Designing a nanobody against a bacterial ArsR-type helix-turn-helix protein

A surface that mixes oily side chains, charged groups and exposed backbone sets a binder two tasks: to cover the nonpolar parts snugly, and to replace the hydrogen bonds that polar groups give up as water leaves. Here that surface belongs to a bacterial HTH arsR-type domain-containing protein, and the binder is a nanobody. All structures and binding changes below are computed predictions, not experimental observations.

Target: MTMVAGPPWDGLDKIIHVRARLGIVASLAARGAMSFGDLKETLEMSDGNLSVHVRTLEEAGYLEVTKEFVRRRPRTTMRLTTRGEQAFRDYVDCLESIVSPNNKR

Starting nanobody: QVQLQESGGGLVQAGGSLRLSCAASGNISDDDILGWYRQAPGKERELVASIFDGVLKIYADSVKGRFTISRDNAKNTVYLQMNSLKPEDTAVYYCAAIDLGPPGGKSFFSGGYVYWGQGTQVTVSS

Backbone model:
């Protein structure tokens, strides 16, 4: 049977379940803190597109933006908050149950 | 609608490698989850690997470290690189697309659809 009964995707975090924002969150989860420039290059996004999605994640409490100096240069750094890390783990768990319902245990 | 065509199966010695390809056509979206499943004789079909937008990859425990899923968006093709093959990997391998519907859509079914390819046989001899 290939039809899925019920709405298992109701558990997918709508803030994370957008291509650009999933990319941002997954990159930060894998690498820790990243500069705006490194994140832009990694995801191949425009400045404006990245800025909009970073703001959305910041407003949700999923990431934080910090200004620091690295070798006397200012740089803007992004990192997942504890809430963002948990939201991403929950998102991945939901995806796993969608793609592998027999592995729910 | 999505149509899926697998290729790359065959007979290989244990320890060897194969690369499966799945060409997807039709209305495939970056939001669709693409994956490989397998079914050995007398067993249920099981997940091998899935990929969402090239960023999030999920693997069955039995294949972690040996298999790699990837997607070429320009060709609408998903690949499964299978290394260090074991006789236990012998199965029919199916490409699947899970259609969750458009993001933020207004009139979806809340249940999704799974589209399947015809399957490709992988046989690993000792």
């Amino acid at each position: 049977m290939t039809m899925v009964a019920g709405p298992p995707w109701d558990g997918l975090d709508k803030i994370i379940h957008v291509r650009a924002r999933l990319g941002i969150v997954a990159s930060l989860a894998a690498r820790g803190a990243m500069s705006f420039g490194d994140l832009k290059e990694t995801l191949e996004m425009s400045d404006g597109n990245l800025s909009v999605h970073v703001r959305t994640l910041e407003e949700a409490g999923y990431l934080e933006v910090t200004k620091e100096f690295v070798r006397r240069r200012p740089r803007t750094t992004m990192r997942l908050t504890t809430r963002g890390e948990q939201a991403f783990r929950d998102y991945v768990d939901c995806l796993e149950s969608i793609v592998s319902p027999n592995n729910k245990r | 609608q999505v149509q899926l065509q697998e290729s790359g199966g065959g007979l290989v010695q244990a320890g060897g490698s194969l690369r499966l390809s799945c060409a997807a056509s039709g209305n495939i979206s970056d939001d669709d989850i693409l994956g490989w499943y397998r079914q050995a004789p007398g067993k249920e079909r099981e997940l091998v690997a899935s990929i969402f937008d090239g960023v999030l990859k999920i693997y069955a425990d039995s294949v972690k470290g040996r298999f790699t899923i990837s997607r070429d968006n320009a060709k609408n093709t998903v690949y499964l690189q299978m290394n260090s093959l074991k006789p236990e990997d012998t199965a029919v391998y199916y490409c699947a697309a899970i259609d969750l519907g458009p993001p933020g859509g207004k009139s979806f079914f809340s249940g999704g659809y799974v589209y399947w390819g015809q399957g490709t046989q992988v046989t690993v001899s000792s």

Numbering runs sequentially along each chain rather than by an antibody scheme. Every substitution is in the binder, and each mutant is compared with its parent, the best design up to that point.

1. S107D puts an acid in CDR3 of the starting design, which cannot be placed reliably enough to assign Ser107 any contacts. Does it raise predicted binding? It does. The mutant adopts a defined pose, with a hydrogen bond between the backbones of Asp107 and target Lys14. Serine has the same backbone groups, so aspartate probably helps indirectly, by shaping the loop or favoring the lysine's positive surroundings. This mutant becomes the parent.

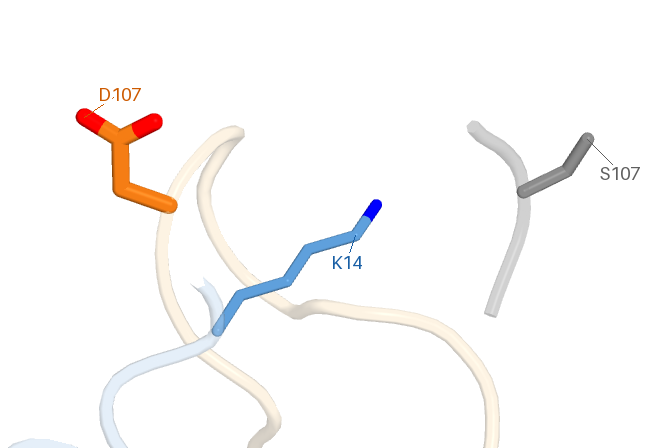
S107D is shown near target Lys14, with the old side chain gray, the new one orange and the target blue. Dashes in these pictures mark polar contacts in a single prediction; the text counts only contacts that most of the models share.

2. I33Y enlarges a CDR1 residue that rests against target His17 and Leu95. Should we expect binding to stay intact or to change? It is predicted to change greatly for the worse. No credible pose remains, perhaps because a long, rigid ring with a polar tip cannot fit where isoleucine does. Ile33 stays.

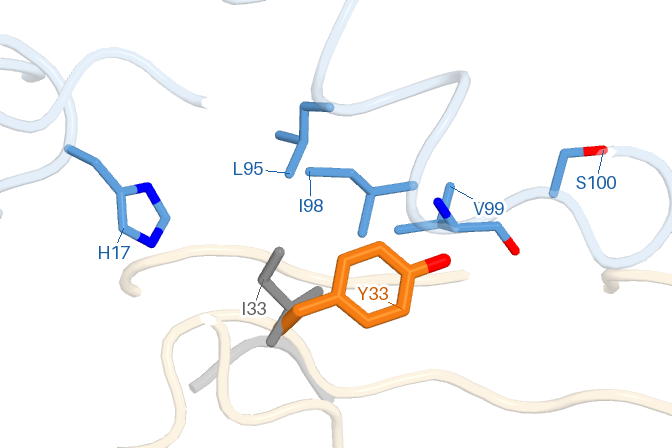
I33Y is shown with target His17, Leu95, Ile98, Val99 and Ser100.

3. G54A/F109Y/G112V alters two loops. In CDR2, Gly54 has no lasting target contact. In CDR3, Phe109 lies against target Leu12, Lys14 and His17 and shares a backbone hydrogen bond with Leu12, while Gly112 shares one with target Val4. Is the combination worth making? Probably not, as binding is predicted to fall. Ala54 remains unengaged and Val112 keeps the backbone bond, but Tyr109 loses its hold. Binder Asp31 and Ile33 both leave target His17, although Ile33 picks up target Val99. These losses plausibly explain the decline, but no single substitution can be blamed.

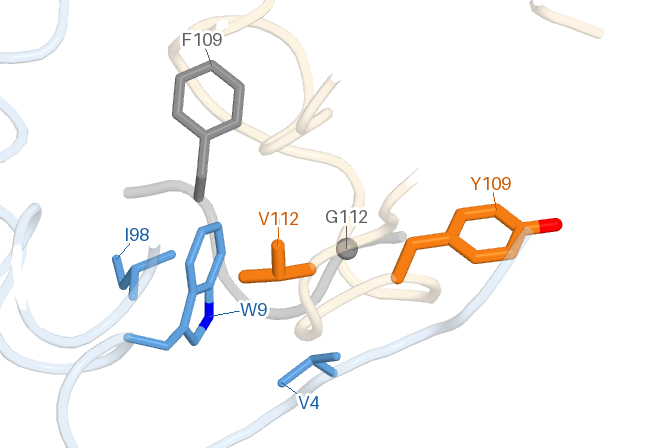
F109Y and G112V are shown with target Val4, Trp9 and Ile98.

4. P103D replaces a CDR3 proline that leans on target Lys14. Can this mutant out-bind the parent? No, it is predicted to fall short. Asp103 only grazes the lysine, and the pose shifts. Binder Ile33 reaches target Val99, binder Leu56 meets target Tyr91, and binder Gly104 forms a backbone hydrogen bond with target Leu12. However, binder Asp31 and Ile33 again lose target His17. In this parent, proline's rigidity may help hold the more favorable arrangement.

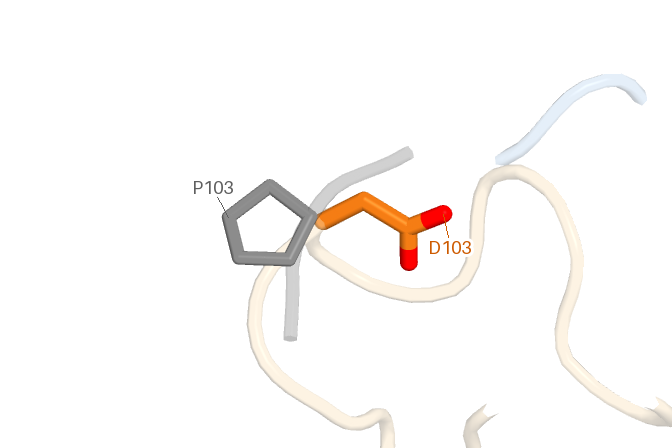
P103D is shown with no target residue close enough to be drawn.

5. F109Y/G112V revisits the CDR3 ring that touches target Leu12, Lys14 and His17 and the glycine bonded to target Val4, this time leaving binder Gly54 alone. Does the pair raise predicted binding? It does not; it lowers it sharply, and the nanobody has no dependable placement. Comparison with the third mutant suggests that G54A softens the damage from this pair, though the contacts do not say how.

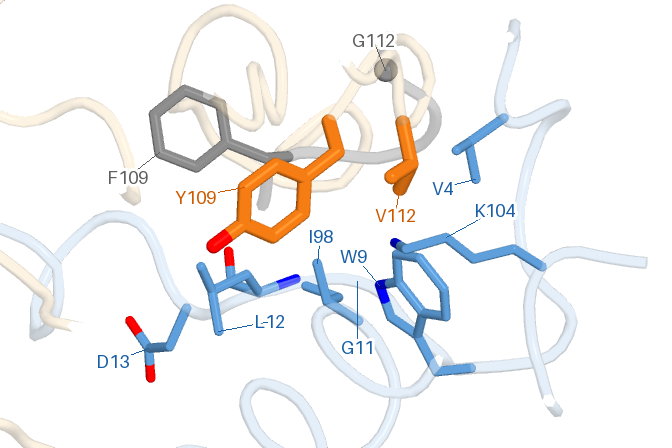
F109Y and G112V are shown with target Val4, Trp9, Gly11, Leu12, Asp13, Ile98 and Lys104.

6. S50R/L100N/F108Y changes Ser50 in CDR2, which touches target Val99, and two CDR3 residues: Leu100, against target Leu12 and His17, and Phe108, across target Gly11, Leu12 and Asp13. Should we expect binding to hold or to shift? The prediction shifts far downward, leaving no trustworthy pose. A bulky charge beside valine, or an amide in place of leucine, could spoil nonpolar packing, but the three effects cannot be separated here.

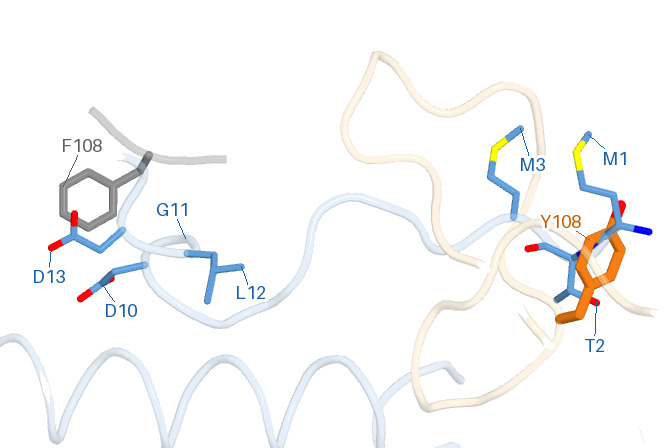
F108Y is shown with target Met1 to Met3 and Asp10 to Asp13.

7. F108Q trades the CDR3 ring covering target Gly11, Leu12 and Asp13 for a flexible amide. Is the trade worthwhile? Probably not, since weaker binding is expected. Gln108 merely brushes target Lys14. Both its neighbors lose backbone hydrogen bonds, Asp107 with target Lys14 and Phe109 with target Leu12, and binder Asp31 stops packing against target His17. The flat ring appears to keep this stretch of CDR3 aligned with the target loop. The parent still carries only S107D.

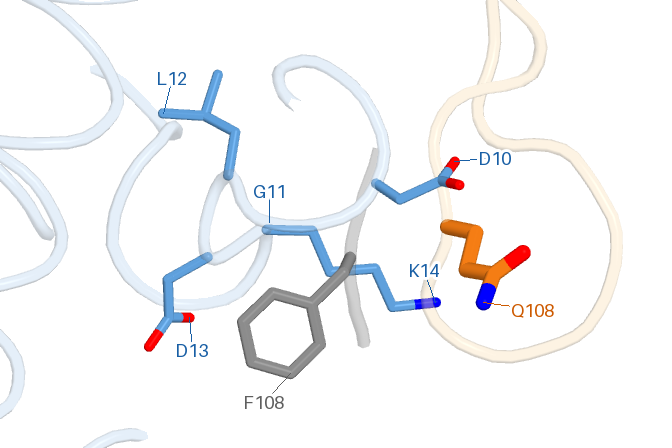
F108Q is shown with target Asp10 through Lys14.

8. F52T/F109Y removes a CDR2 ring that contacts target His17 and Leu22, and adds a hydroxyl to the CDR3 ring beside target Leu12, Lys14 and His17. Can this mutant surpass the parent? Yes, by prediction it can. Thr52 touches target His17 and Leu95, and Tyr109 retains phenylalanine's contacts, backbone bond included. Target Arg19 gains a backbone hydrogen bond from binder Asp53 and packing from binder Val55. The smaller threonine may let CDR2 settle closer, although neither substitution is tested alone. Both are carried forward.

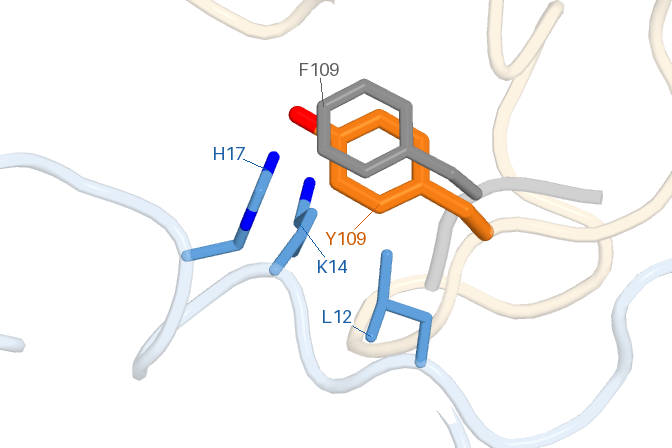
F109Y is shown with target Leu12, Lys14 and His17.

9. G54A adds a methyl group to a CDR2 glycine that now skims target Arg19. Does it strengthen modelled binding? No, it weakens it. Ala54 makes fuller contact with the arginine, so the contacts do not explain the loss. This parent's loop may prefer a backbone shape that glycine adopts more easily, and Gly54 is kept.

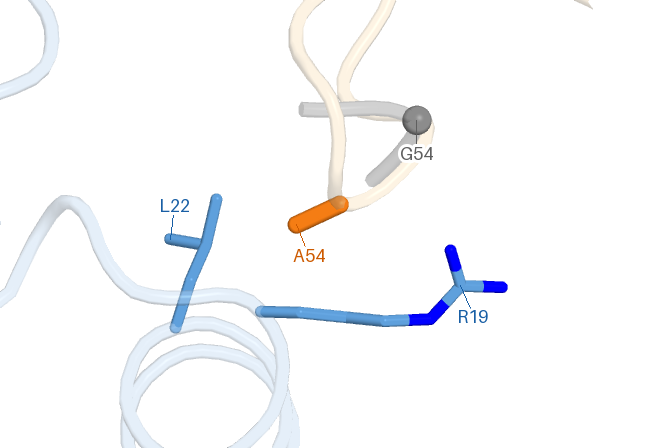
G54A is shown with target Arg19 and Leu22.

10. L56I/K106T/F108L alters CDR2's Leu56, which sits on target Leu95, along with CDR3's Lys106, whose backbone bonds to target Lys14, and Phe108, which covers target Gly11 to Asp13. Should binding be preserved or changed? It is predicted to be much worse, and no reliable pose emerges. Branching near the backbone at positions 56 and 106 may distort the loops, or the ring at 108 may be missed. Even substitutions that look mild can be costly together.

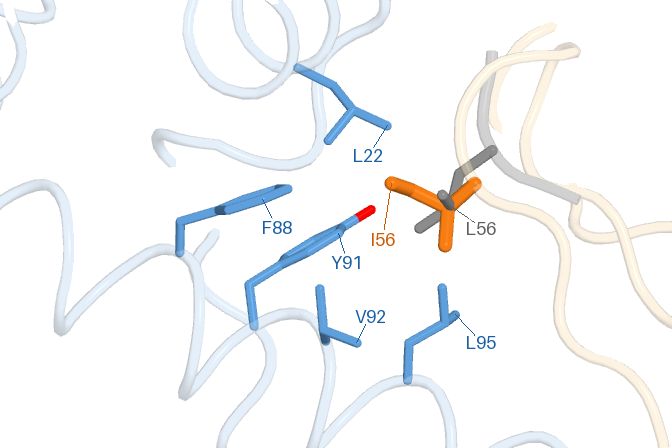
L56I is shown with target Leu22, Phe88, Tyr91, Val92 and Leu95.

11. F108Y alone adds a hydroxyl to the CDR3 ring over target Gly11, Leu12 and Asp13. Is it worth adding? Not for binding, where essentially no change is expected. Tyr108 covers the same residues, which suggests that the ring does the work and the hydroxyl adds little. The parent keeps Phe108.

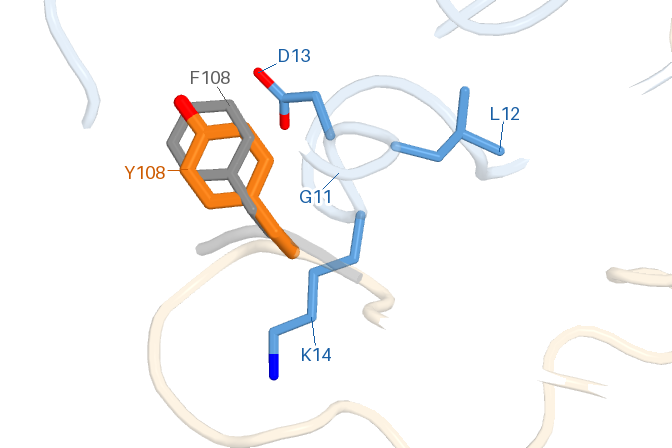
F108Y is shown with target Gly11 through Lys14.

12. I58V/G112V/V114D shortens CDR2's Ile58, which lies against target Leu95 and Glu96. It also replaces two lightly engaged CDR3 residues, Gly112 near target Val4 and Trp9, and Val114 near target Thr2 and Val4. Can the mutant beat its parent? No, its computed binding is weaker. Val112 reaches target Ile98, Asp114 forms a salt bridge with target Lys104, and binder Leu56 gains target Tyr91. But Val58 scarcely reaches target Leu95, and binder Tyr113 loses target Met1. A salt bridge must compete with water, and this one may not repay the lost packing.

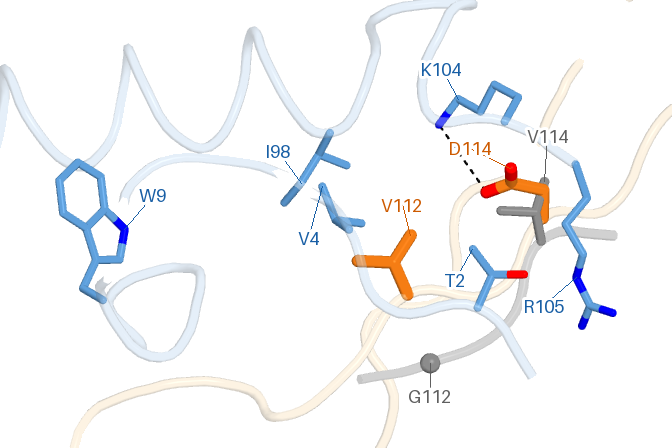
V114D and G112V are shown with target Thr2, Val4, Trp9, Ile98, Lys104 and Arg105.

13. L56M/I98Y/Y109Q replaces CDR2's Leu56, on target Leu95; CDR3's Ile98, on the target's own Ile98 and Val99; and CDR3's Tyr109, on target Leu12, Lys14 and His17. Does predicted binding rise? No, it drops. Met56 adds target Leu22 and Phe88, and Tyr98 adds target Pro7, but Gln109 exchanges the tyrosine's contacts for a backbone hydrogen bond to target Trp9. CDR3 rearranges: Gly105 and Lys106 form new bonds to target Lys14 while Asp107 loses its own, Leu100 leaves target Leu12, and Phe108 leaves target Gly11. Removing the ring at 109 is a plausible cause, though it is not isolated.

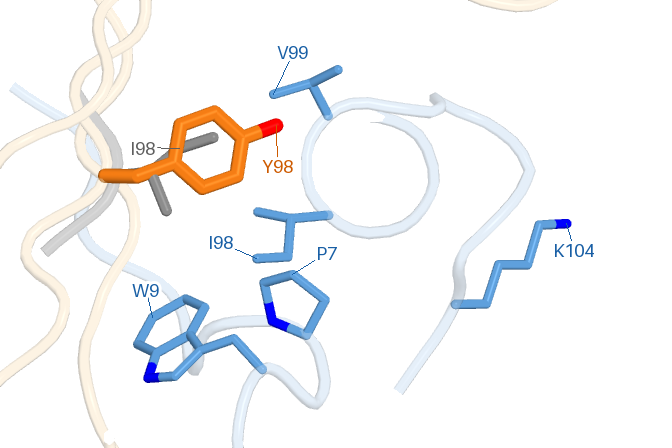
I98Y is shown with target Pro7, Trp9, Ile98, Val99 and Lys104.

14. D53S/G101I/P103D replaces a CDR2 aspartate that holds target Arg19 by a salt bridge, packing and a backbone hydrogen bond. In CDR3, Gly101 has no stable contact and Pro103 just grazes target Lys14. Is this set worth making? Probably, yes, for a gain in binding is predicted. Ser53 keeps all but the salt bridge, while Ile101 and Asp103 add no contacts. Binder Asp31 now touches target Val18 and bonds to the backbone of target Arg19, though binder Thr52 leaves target His17 and binder Val55 leaves the arginine. Removing one acid may let another approach, but the credit belongs to the set, which is carried forward whole.

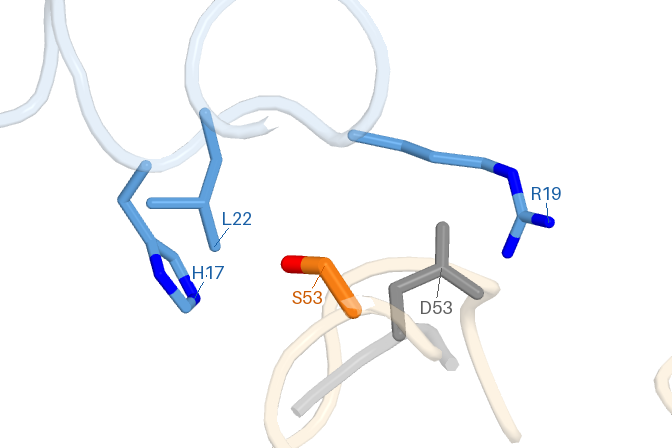
D53S is shown with target His17, Arg19 and Leu22.

15. G54A/G112V enlarges two glycines with only glancing contacts, one in CDR2 by target Arg19 and one in CDR3 by target Val4 and Ala5. Should we expect binding to remain intact or to change? It is predicted to remain about the same. Ala54 has no lasting partner, and Val112 meets target Ile98. Target Arg19 gains a salt bridge with binder Asp30 but loses the backbone bond from binder Ser53, so gains and losses may cancel. The parent stands.

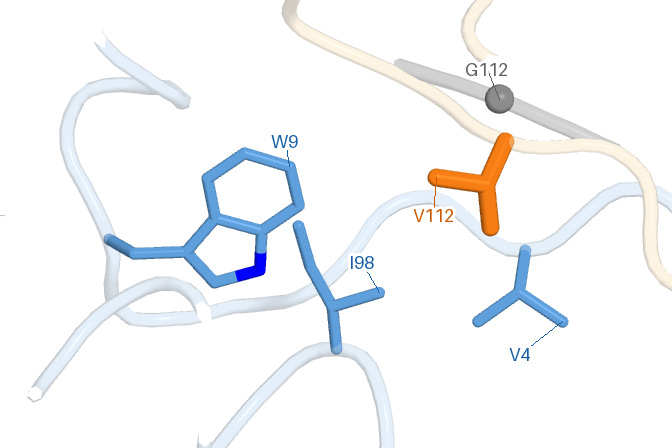
G112V is shown with target Val4, Trp9 and Ile98.

16. F108Y returns in the current parent, where the CDR3 ring still spans target Gly11 to Asp13. Is it worthwhile here? Not for binding, which is predicted to be flat. Tyr108 moves onto target Asp10 and Gly11, and binder Tyr109 switches its backbone bond from target Leu12 to Asp10. Binder Ile98 trades target Val99 for Trp9, and binder Ile101 meets target Met3. The loops apparently can pair in another, comparable way. Phe108 stays.

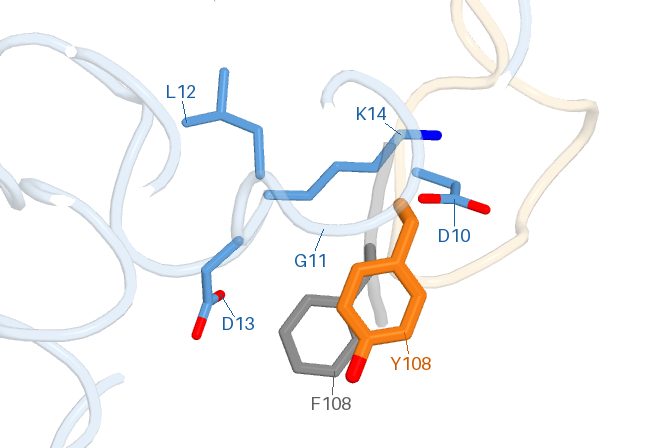
F108Y is shown with target Asp10 through Lys14.

17. G112V alone gives a side chain to the CDR3 glycine that brushes target Val4 and Ala5. Can this mutant out-bind the parent? No, the prediction is a tie. Val112 again rests on target Ile98, a contact that may be too peripheral to matter or may be offset by a cost in loop shape. Gly112 stays.

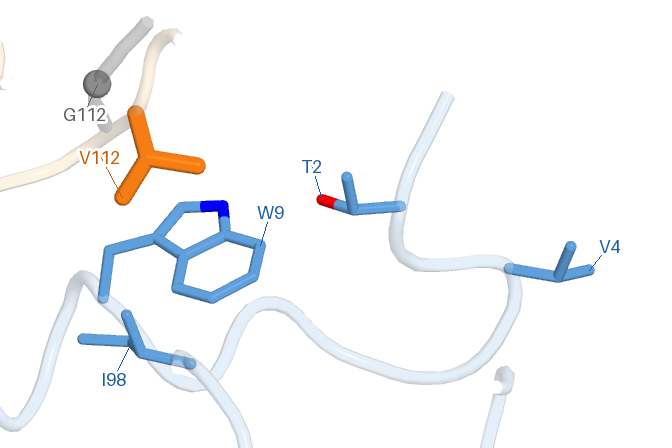
G112V is shown with target Thr2, Val4, Trp9 and Ile98.

The best design overall is the fourteenth mutant, F52T/D53S/G101I/P103D/S107D/F109Y relative to the start. Its predicted binding is far better than the starting nanobody's, and its interface is modelled with moderate confidence.

Final nanobody: QVQLQESGGGLVQAGGSLRLSCAASGNISDDDILGWYRQAPGKERELVASITSGVLKIYADSVKGRFTISRDNAKNTVYLQMNSLKPEDTAVYYCAAIDLIPDGGKDFYSGGYVYWGQGTQVTVSS

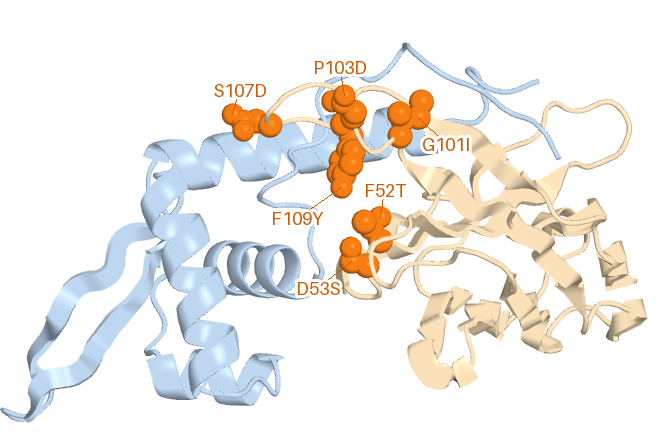
The final complex is shown with the target pale blue, the binder pale orange and the side chains that differ from the start as orange spheres.

The predictions favor a binder that pairs its backbone with the target loop from Gly11 to Lys14. Binder Asp107 and Tyr109 supply those hydrogen bonds, helped by the backbones of Pro102 and Gly105. Aromatic rings are favored at binder positions 108 and 109: phenylalanine and tyrosine serve equally at 108, while tyrosine's fit at 109 appears to depend on the accompanying substitutions.

Over target Leu22, Tyr91, Leu95, Ile98 and Val99, the favored side chains are mostly aliphatic or small: binder Ile33, Leu47, Ser50, Thr52, Val55, Leu56, Ile58 and Ile98, with framework Tyr37 bonding to the backbone of target Val99. Target His17 to Arg19 is held chiefly by binder Asp31, Ile33, Ser53, Leu100 and Tyr109, through packing and hydrogen bonds, with no salt bridge required.

The predictions argue against tyrosine at binder position 33 and against removing the ring at 108. Less certainly, because the evidence comes from combinations, they disfavor arginine at 50, a shorter side chain at 58 and amides at 100 or 109. Glycine suffices at 54 and 112, and a substitution such as G54A or P103D needs to be judged afresh in each parent.